Side chain swaps in a minibinder for the MyD88 TIR domain

Human MyD88 is an adaptor protein that relays signals from Toll-like and interleukin-1 receptors, and its TIR domain is the target here. The site combines a helical surface, where aromatic side chains lie among charged ones, with neighboring loops that expose backbone groups for hydrogen bonding.

Target sequence: ERFDAFICYCPSDIQFVQEMIRQLEQTNYRLKLCVSDRDVLPGTCVWSIASELIEKRCRRMVVVVSDDYLQSKECDFQTKFALSLSPGAHQKRLIPIKYKAMKKEFPSILRFITVCDYTNPCTKSWFWTRLAKAL

The starting design, a 93-residue minibinder: GLQELLEERAELRQYIEMYKFRIRVNKGFKEETKQMIRDLENSPEGNSPRGKREIAFKKWVVRHVARNIRRSKRELVRTKVDLARTIAEIANH

Folding the sequences together gives this model.
Amino acid sequence: ERFDAFICYCPSDIQFVQEMIRQLEQTNYRLKLCVSDRDVLPGTCVWSIASELIEKRCRRMVVVVSDDYLQSKECDFQTKFALSLSPGAHQKRLIPIKYKAMKKEFPSILRFITVCDYTNPCTKSWFWTRLAKAL
Amino acid sequence: GLQELLEERAELRQYIEMYKFRIRVNKGFKEETKQMIRDLENSPEGNSPRGKREIAFKKWVVRHVARNIRRSKRELVRTKVDLARTIAEIANH
């Protein structure tokens, strides 16, 4: 089965991810999202299955970036893995989201990738539309 | 037209910097992952069923990243050739 996006996030950001699911799957956009806690079979190695899903079954990978995300060695590994999946200039598979204020600098490893910024009040009304079009 | 060539040159230069950066990041990630494998193999946890699965997965990641580095290197070479052609076309304009 094919998904429009795999959602990479740390557990502390789950409430934003729940809102993203509601906005993108349950309203006009009707996108198919792969969320590891929901869509990964129990008892399997999450990383090996996520890698196959990302490489073969997901059009995009969304990374929800936060201070907590950046502290996690597991999330750091997952971000670097996702970046490795975009070897060509025309393959825009990785979409970073900033959804709340951050004390840490946004990661330099993403410097060539446009960020979807939920914190900007000037564009917040268009955020879900812009994200859905990128997916 | 000349304007289109100048825009293409700028775009190609941006792509070259992006490919160089991605190759550098991916090479570092590959080496980090190899080190994680070595650390697991040298620990008692590496002999557990969970540890063995984690080692196998990280070995797969190393191979996958290596393949994607090769792809990025090929794209870098192609982009440099395209840039050289565009530069020559600008000079002949």

The binder meets the site with two helices. Each variant makes one or more swaps in the template, meaning the best design so far. All structures are predicted, and each change in binding reflects how a model rates the interface, with nothing measured in a lab.

The first variant changes the binder's tyrosine 15 to phenylalanine, phenylalanine 21 to histidine and asparagine 26 to leucine, all on the first helix. Tyr15 rests against the target's Ala89 and His90, Phe21 against its Ile109, Arg111 and Phe112, and Asn26 against its Ser84. The set is computed to be neutral, so the template stays. Phe15 and Leu26 keep the same partners, while His21 gives up the target's Ile109 and hydrogen bonds to its Arg111 and Ser108 backbone. Polar gains may simply balance lost nonpolar contact.

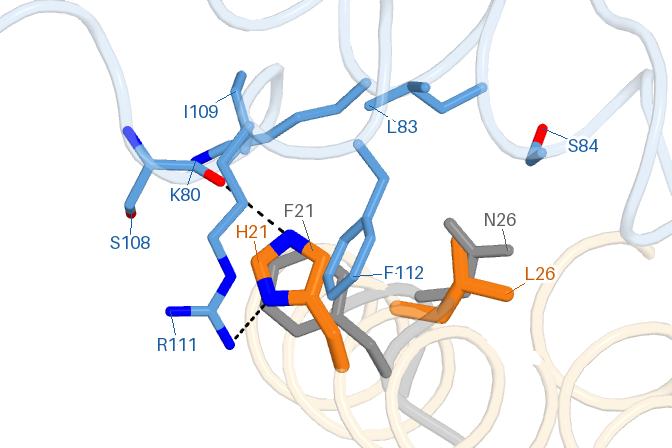
Binder phenylalanine 21 to histidine and asparagine 26 to leucine near target Ser84, Arg111 and Phe112, with old side chains gray, new ones orange and target residues blue. In every panel, a dashed line is a polar contact in that particular model; a bond that most other predictions lack is treated as absent in the text.

Next come arginine 22 to tyrosine, methionine 36 to valine and, on the second helix, serine 72 to tyrosine. Arg22 hydrogen bonds to the target backbone at Ser86 and Gly88, Ser72 does so at Pro87, and Met36 touches target Phe77. Predicted binding hardly moves, and the swaps are dropped. Tyr22 only grazes the target and Val36 has no steady partner, but Tyr72 lies against target Pro87 and bonds to the Gly88 backbone, perhaps offsetting those losses.

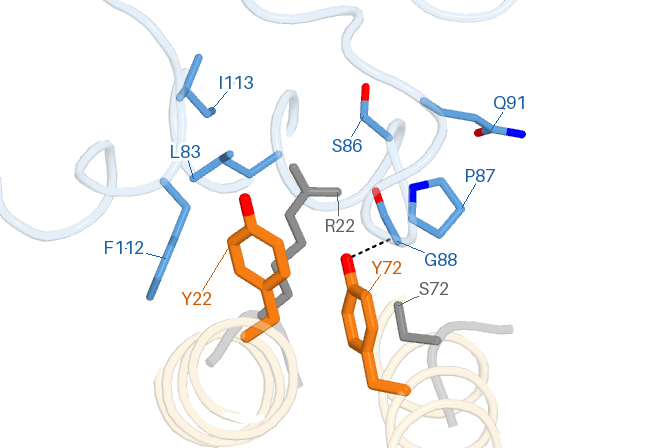
Binder arginine 22 and serine 72, each swapped to tyrosine, near target Ser86, Pro87, Gly88 and Phe112.

Another variant combines phenylalanine 21 to histidine, phenylalanine 57 to methionine and serine 72 to methionine. Phe21 and Ser72 face the target's loops, while Phe57, on the second helix, contacts its Trp47, Ser48, Ser51 and Phe77. This is computed to be neutral too, leaving the template in place. His21 bonds to the target backbone at Ser108 and Ile109, Met57 keeps target Ser48 and Phe77, and Met72 trades a hydrogen bond for contact with target Ser84 and Pro87. The exchanges seem to even out.

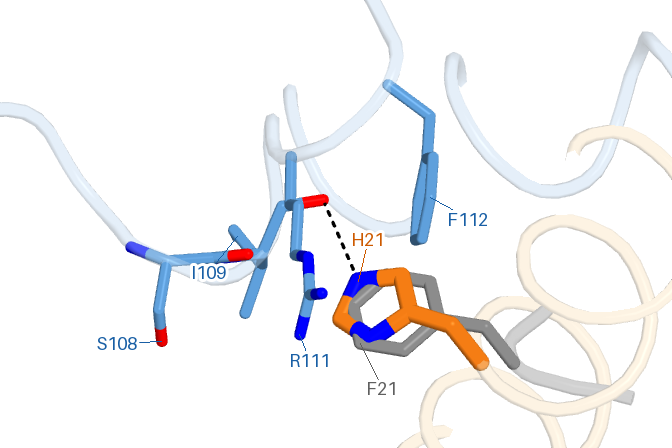
Binder phenylalanine 21 to histidine beside target Ser108, Ile109, Arg111 and Phe112.

Arginine 22 to leucine, histidine 64 to phenylalanine and arginine 71 to valine arrive together. Arg22 holds the target's loop backbone, His64 bonds to its Glu55 and touches Leu85, and Arg71 leans on its Pro87. The computed result is level with the template, which stays. Phe64 meets target Glu55, Phe81 and Leu85, and Val71 still reaches the proline. Leucine's side chain cannot hydrogen bond, so a loss at position 22 may cancel a gain elsewhere.

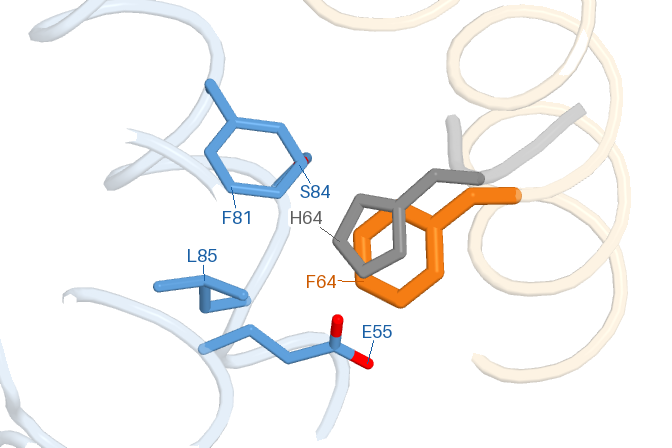
Binder histidine 64 to phenylalanine among target Glu55, Phe81, Ser84 and Leu85.

The next variant pairs tyrosine 15 to phenylalanine with phenylalanine 57 to methionine. Tyr15 touches target Ala89 and His90, and Phe57 sits among target Trp47, Ser48, Ser51 and Phe77. The pair is computed to be favorable and enters the template. Phe15 has no steady contact in this model, Met57 touches target Ser51 and Phe77, and the binder's Trp60 now reaches target Glu52. Flexible methionine may let the second helix settle, but neither swap is tested alone, and each has also appeared in a neutral set.

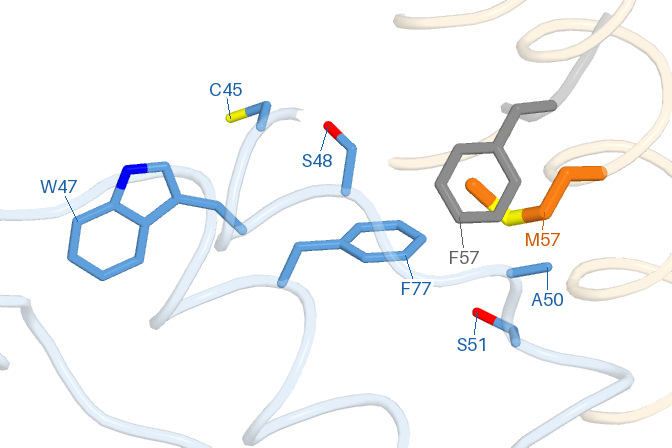
Binder phenylalanine 57 to methionine near target Trp47, Ser48, Ser51 and Phe77.

Phenylalanine 21 to histidine is then tried alone, replacing the ring that lies against target Ile109, Arg111 and Phe112. It is computed to make little difference and is not kept. His21 retains those partners and adds a bond to the Ile109 backbone, suggesting that this spot accepts either a polar or a nonpolar ring.

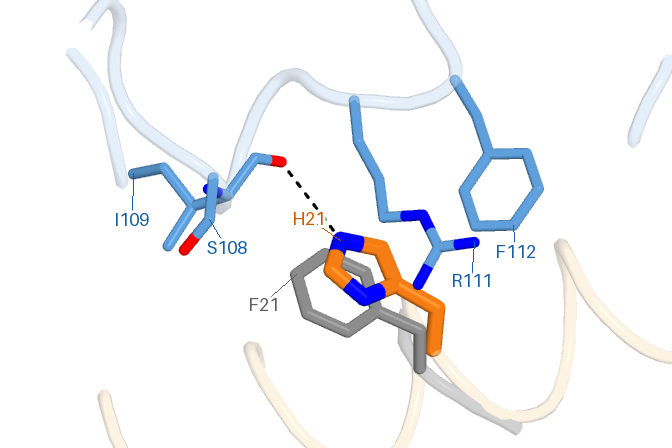
Binder phenylalanine 21 to histidine against target Ile109, Arg111 and Phe112.

Phenylalanine 29 to lysine alters a first-helix residue nestled among the target's Phe77, Lys80 and Phe81. The swap is computed to be strongly unfavorable and is discarded. The model can no longer place the binder reliably, so new contacts cannot be read. A likely cause is that lysine removes aromatic packing while bringing a positive charge close to the target's own lysine.

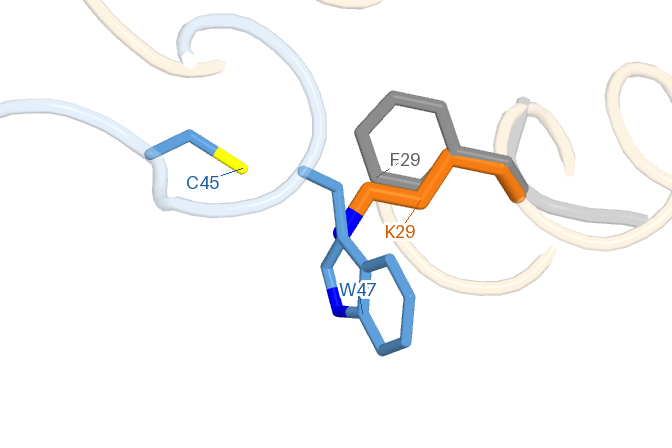
Binder phenylalanine 29 to lysine, with the template overlaid on the variant's pose and target Cys45 and Trp47 drawn.

Histidine 64 to phenylalanine now comes by itself, in a template where His64 rests against target Glu55. Computed to be favorable, it is carried forward. Phe64 keeps that contact and adds target Phe81, Ser84 and Leu85, while binder Trp60 gains a hydrogen bond to target Glu52. A nonpolar ring probably suits the phenylalanine and leucine better, a benefit that the accompanying swaps may have masked earlier.

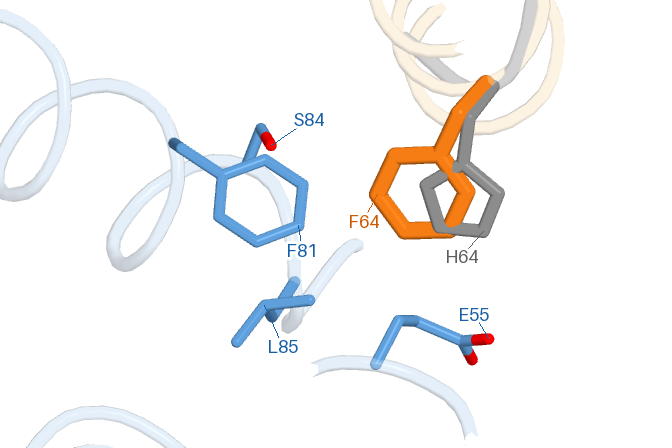
Binder histidine 64 to phenylalanine facing target Glu55, Phe81, Ser84 and Leu85.

The following variant takes phenylalanine 21 to histidine, asparagine 68 to glutamine and arginine 71 to lysine. Phe21 still covers target Ile109, Arg111 and Phe112. Asn68 bonds to the target's Ser84 backbone and, like Arg71, touches its Pro87. Together the swaps are computed to be favorable, and all three join the template. His21 bonds to the target's Ile109 backbone, Gln68 and Lys71 preserve the old contacts, and binder Thr33 reaches target Phe77. Since His21 alone was neutral on an earlier template, the gain may come from the other swaps or the combination.

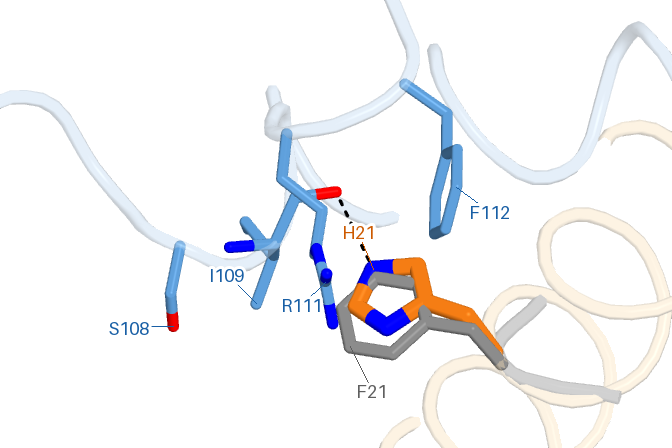
Binder phenylalanine 21 to histidine, shown with target Ser108, Ile109 and Phe112.

Leucine 40 to isoleucine is next, with tryptophan 60 to tyrosine and phenylalanine 64 to histidine. Leu40 has no steady target contact, whereas Trp60 spans target Ser51, Glu52, Glu55 and Phe81, and Phe64 covers the adjoining patch out to Leu85. The variant is computed to be strongly unfavorable and is set aside. Ile40 still lacks a partner, Tyr60 makes only a hydrogen bond to target Glu55, and His64 touches target Phe81 and bonds to Ser84. Binder Gln68 also loses its hold. Hydrogen bonds appear to be poor compensation for broad ring contact here.

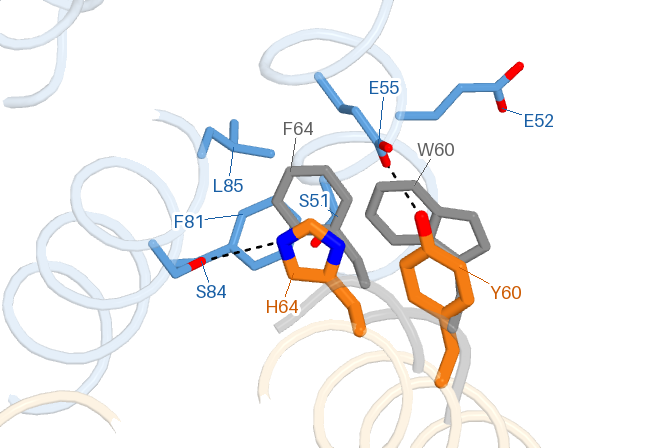
Binder phenylalanine 64 to histidine and tryptophan 60 to tyrosine near target Glu52, Glu55, Phe81 and Ser84.

Asparagine 26 to phenylalanine enlarges a side chain that touches target Ser84. The computed effect is neutral, and the template keeps asparagine. Phe26 extends to target Leu83 and Pro87 as well, so there seems to be room for a ring without any clear reward.

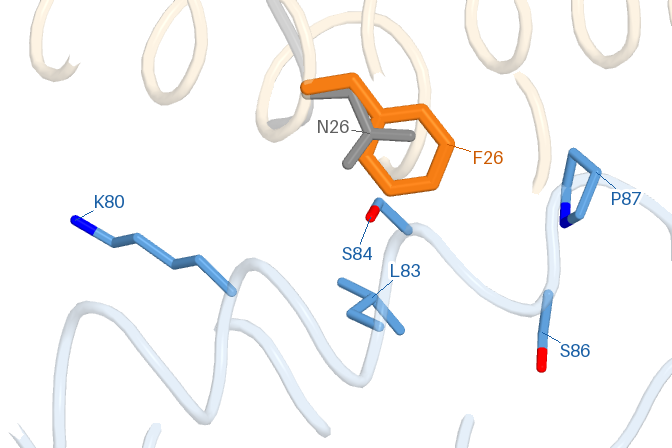
Binder asparagine 26 to phenylalanine beside target Leu83, Ser84 and Pro87.

Glutamate 54 to glutamine is paired with serine 72 to methionine. Glu54 has no steady partner, and Ser72 bonds to the target's Pro87 backbone. Again predicted binding is about the same, and neither swap is kept. Gln54 brushes target Trp47, while Met72 rests on the proline, perhaps making up for the lost bond.

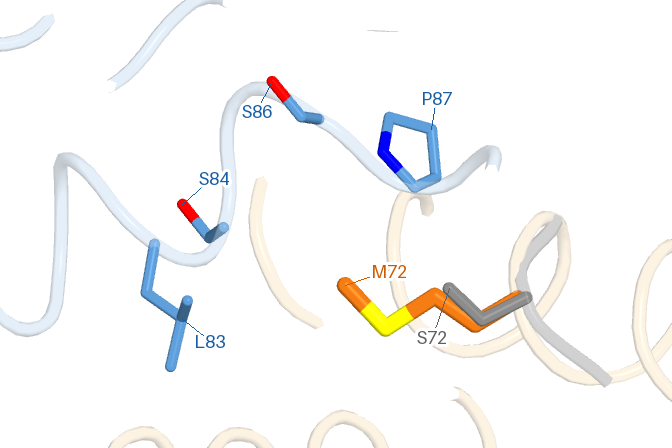
Binder serine 72 to methionine near target Ser84, Ser86 and Pro87.

On the first helix, a variant changes arginine 22 to threonine, phenylalanine 29 to tryptophan and methionine 36 to tyrosine. Arg22 bonds to the target's Ser86 and Gly88 backbone, while Phe29 and Met36 share its Phe77. This combination is computed to be highly unfavorable and is dropped. No dependable binding arrangement emerges. The larger rings may crowd the target, and threonine is probably too short to reach the loop, but these effects cannot be separated.

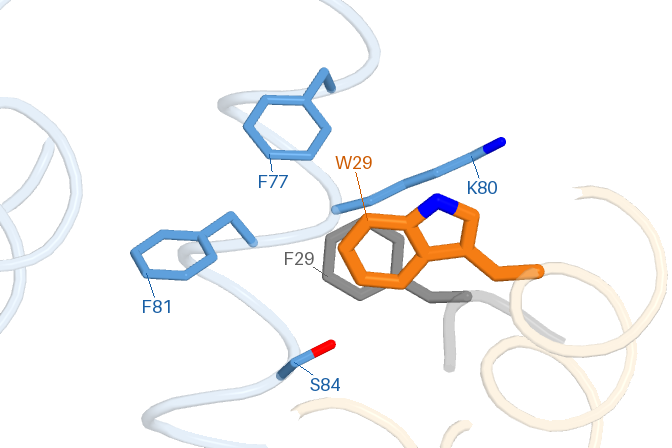
Binder phenylalanine 29 to tryptophan with target Phe77, Lys80, Phe81 and Ser84.

Lysine 58 to leucine and arginine 78 to lysine both fall on the second helix. Lys58 touches target Phe77, and Arg78 has no steady target contact. The pair is computed to be unfavorable by a wide margin, so the template stands. Leu58 touches target Trp47 and Phe77, and Lys78 remains unengaged. Elsewhere, binder Val25, Thr33 and Trp60 lose target Leu83, Phe77 and Glu52, respectively. That suggests a shift in seating, though the contacts do not readily explain so large a drop.

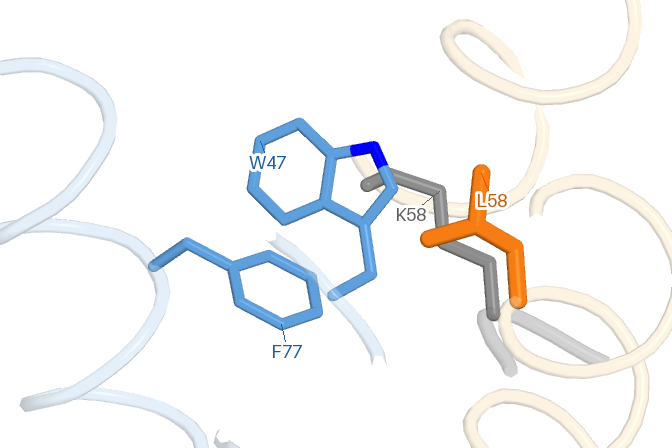
Binder lysine 58 to leucine beside target Trp47 and Phe77.

Another set comprises methionine 18 to glutamate, methionine 57 to phenylalanine and tryptophan 60 to tyrosine. Met18 touches target Ala89 and Phe112, Met57 now touches target Ala50, and Trp60 covers target Ser51, Glu52, Glu55 and Phe81. The result is computed to be strongly unfavorable, and nothing is kept. Glu18 forms a salt bridge with target Lys92 and Phe57 regains its starting contacts, but Tyr60 again holds only target Glu55. Losing tryptophan's broad ring is a plausible cause, as is putting a charge against the target's Phe112.

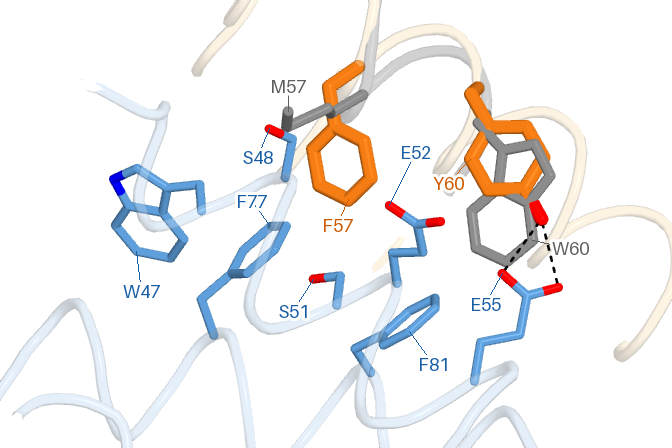
Binder methionine 57 to phenylalanine and tryptophan 60 to tyrosine near target Trp47, Glu55, Phe77 and Phe81.

Phenylalanine 15 to aspartate comes with asparagine 26 to leucine and glutamate 54 to methionine. In this template Phe15 touches target Ala89 and His90, Asn26 touches target Ser84, and Glu54 has no steady partner. These swaps are computed to be unfavorable and are left out. Asp15 keeps only the alanine, Leu26 keeps the serine, and Met54 reaches target Cys45 and Trp47. Leu26 appeared earlier in a neutral set, so suspicion falls on the small, charged aspartate or the new methionine.

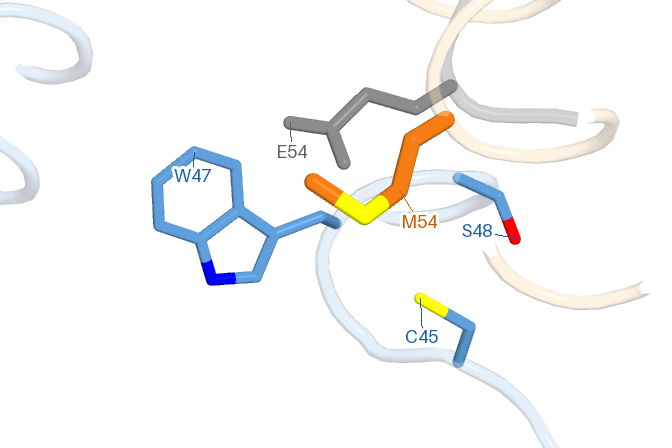
Binder glutamate 54 to methionine near target Cys45, Trp47 and Ser48.

The best design overall carries Phe15, His21, Met57, Phe64, Gln68 and Lys71, and is computed to be far more favorable than the start, with a confidently predicted interface.

Its sequence: GLQELLEERAELRQFIEMYKHRIRVNKGFKEETKQMIRDLENSPEGNSPRGKREIAMKKWVVRFVARQIRKSKRELVRTKVDLARTIAEIANH

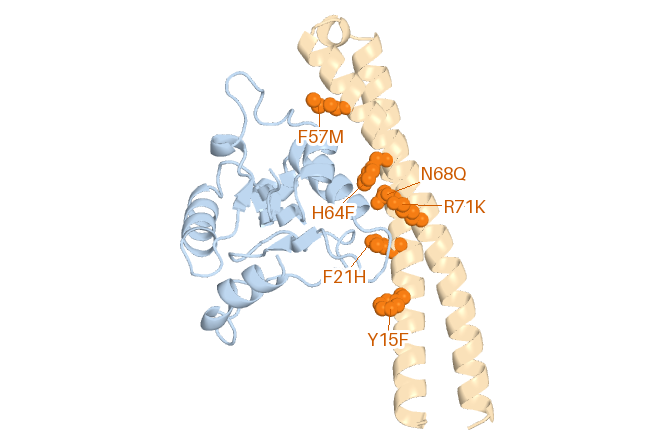
The whole final complex, with the target pale blue, the binder pale orange and side chains that differ from the start as orange spheres.

Against this target, the predictions favor a nonpolar core over its Phe77, Phe81 and Leu85. The binder supplies phenylalanines at 29 and 64 and tryptophan at 60, supported by Met36 and Val61. Single swaps back the two phenylalanines, while the case for tryptophan rests on combined ones.

Around that core, the favored binder has Phe15 and Met18 against the target's Ala89, a ring at 21 beside its Phe112, and flexible Met57 near its Ala50. Binder Tyr19, His21, Arg22, Gln68 and Ser72 hydrogen bond to the target backbone, although positions 21, 22 and 72 accept other side chains in neutral variants.

The predictions argue against lysine at binder position 29 and, less directly, against extra bulk at 29 and 36, tyrosine at 60, acids at 15 and 18, and leucine at 58 paired with lysine at 78. Every unfavorable variant with readable contacts gains some new ones yet separates binder Val25 from target Leu83, so the models appear to favor keeping both helices seated over adding contacts at the rim.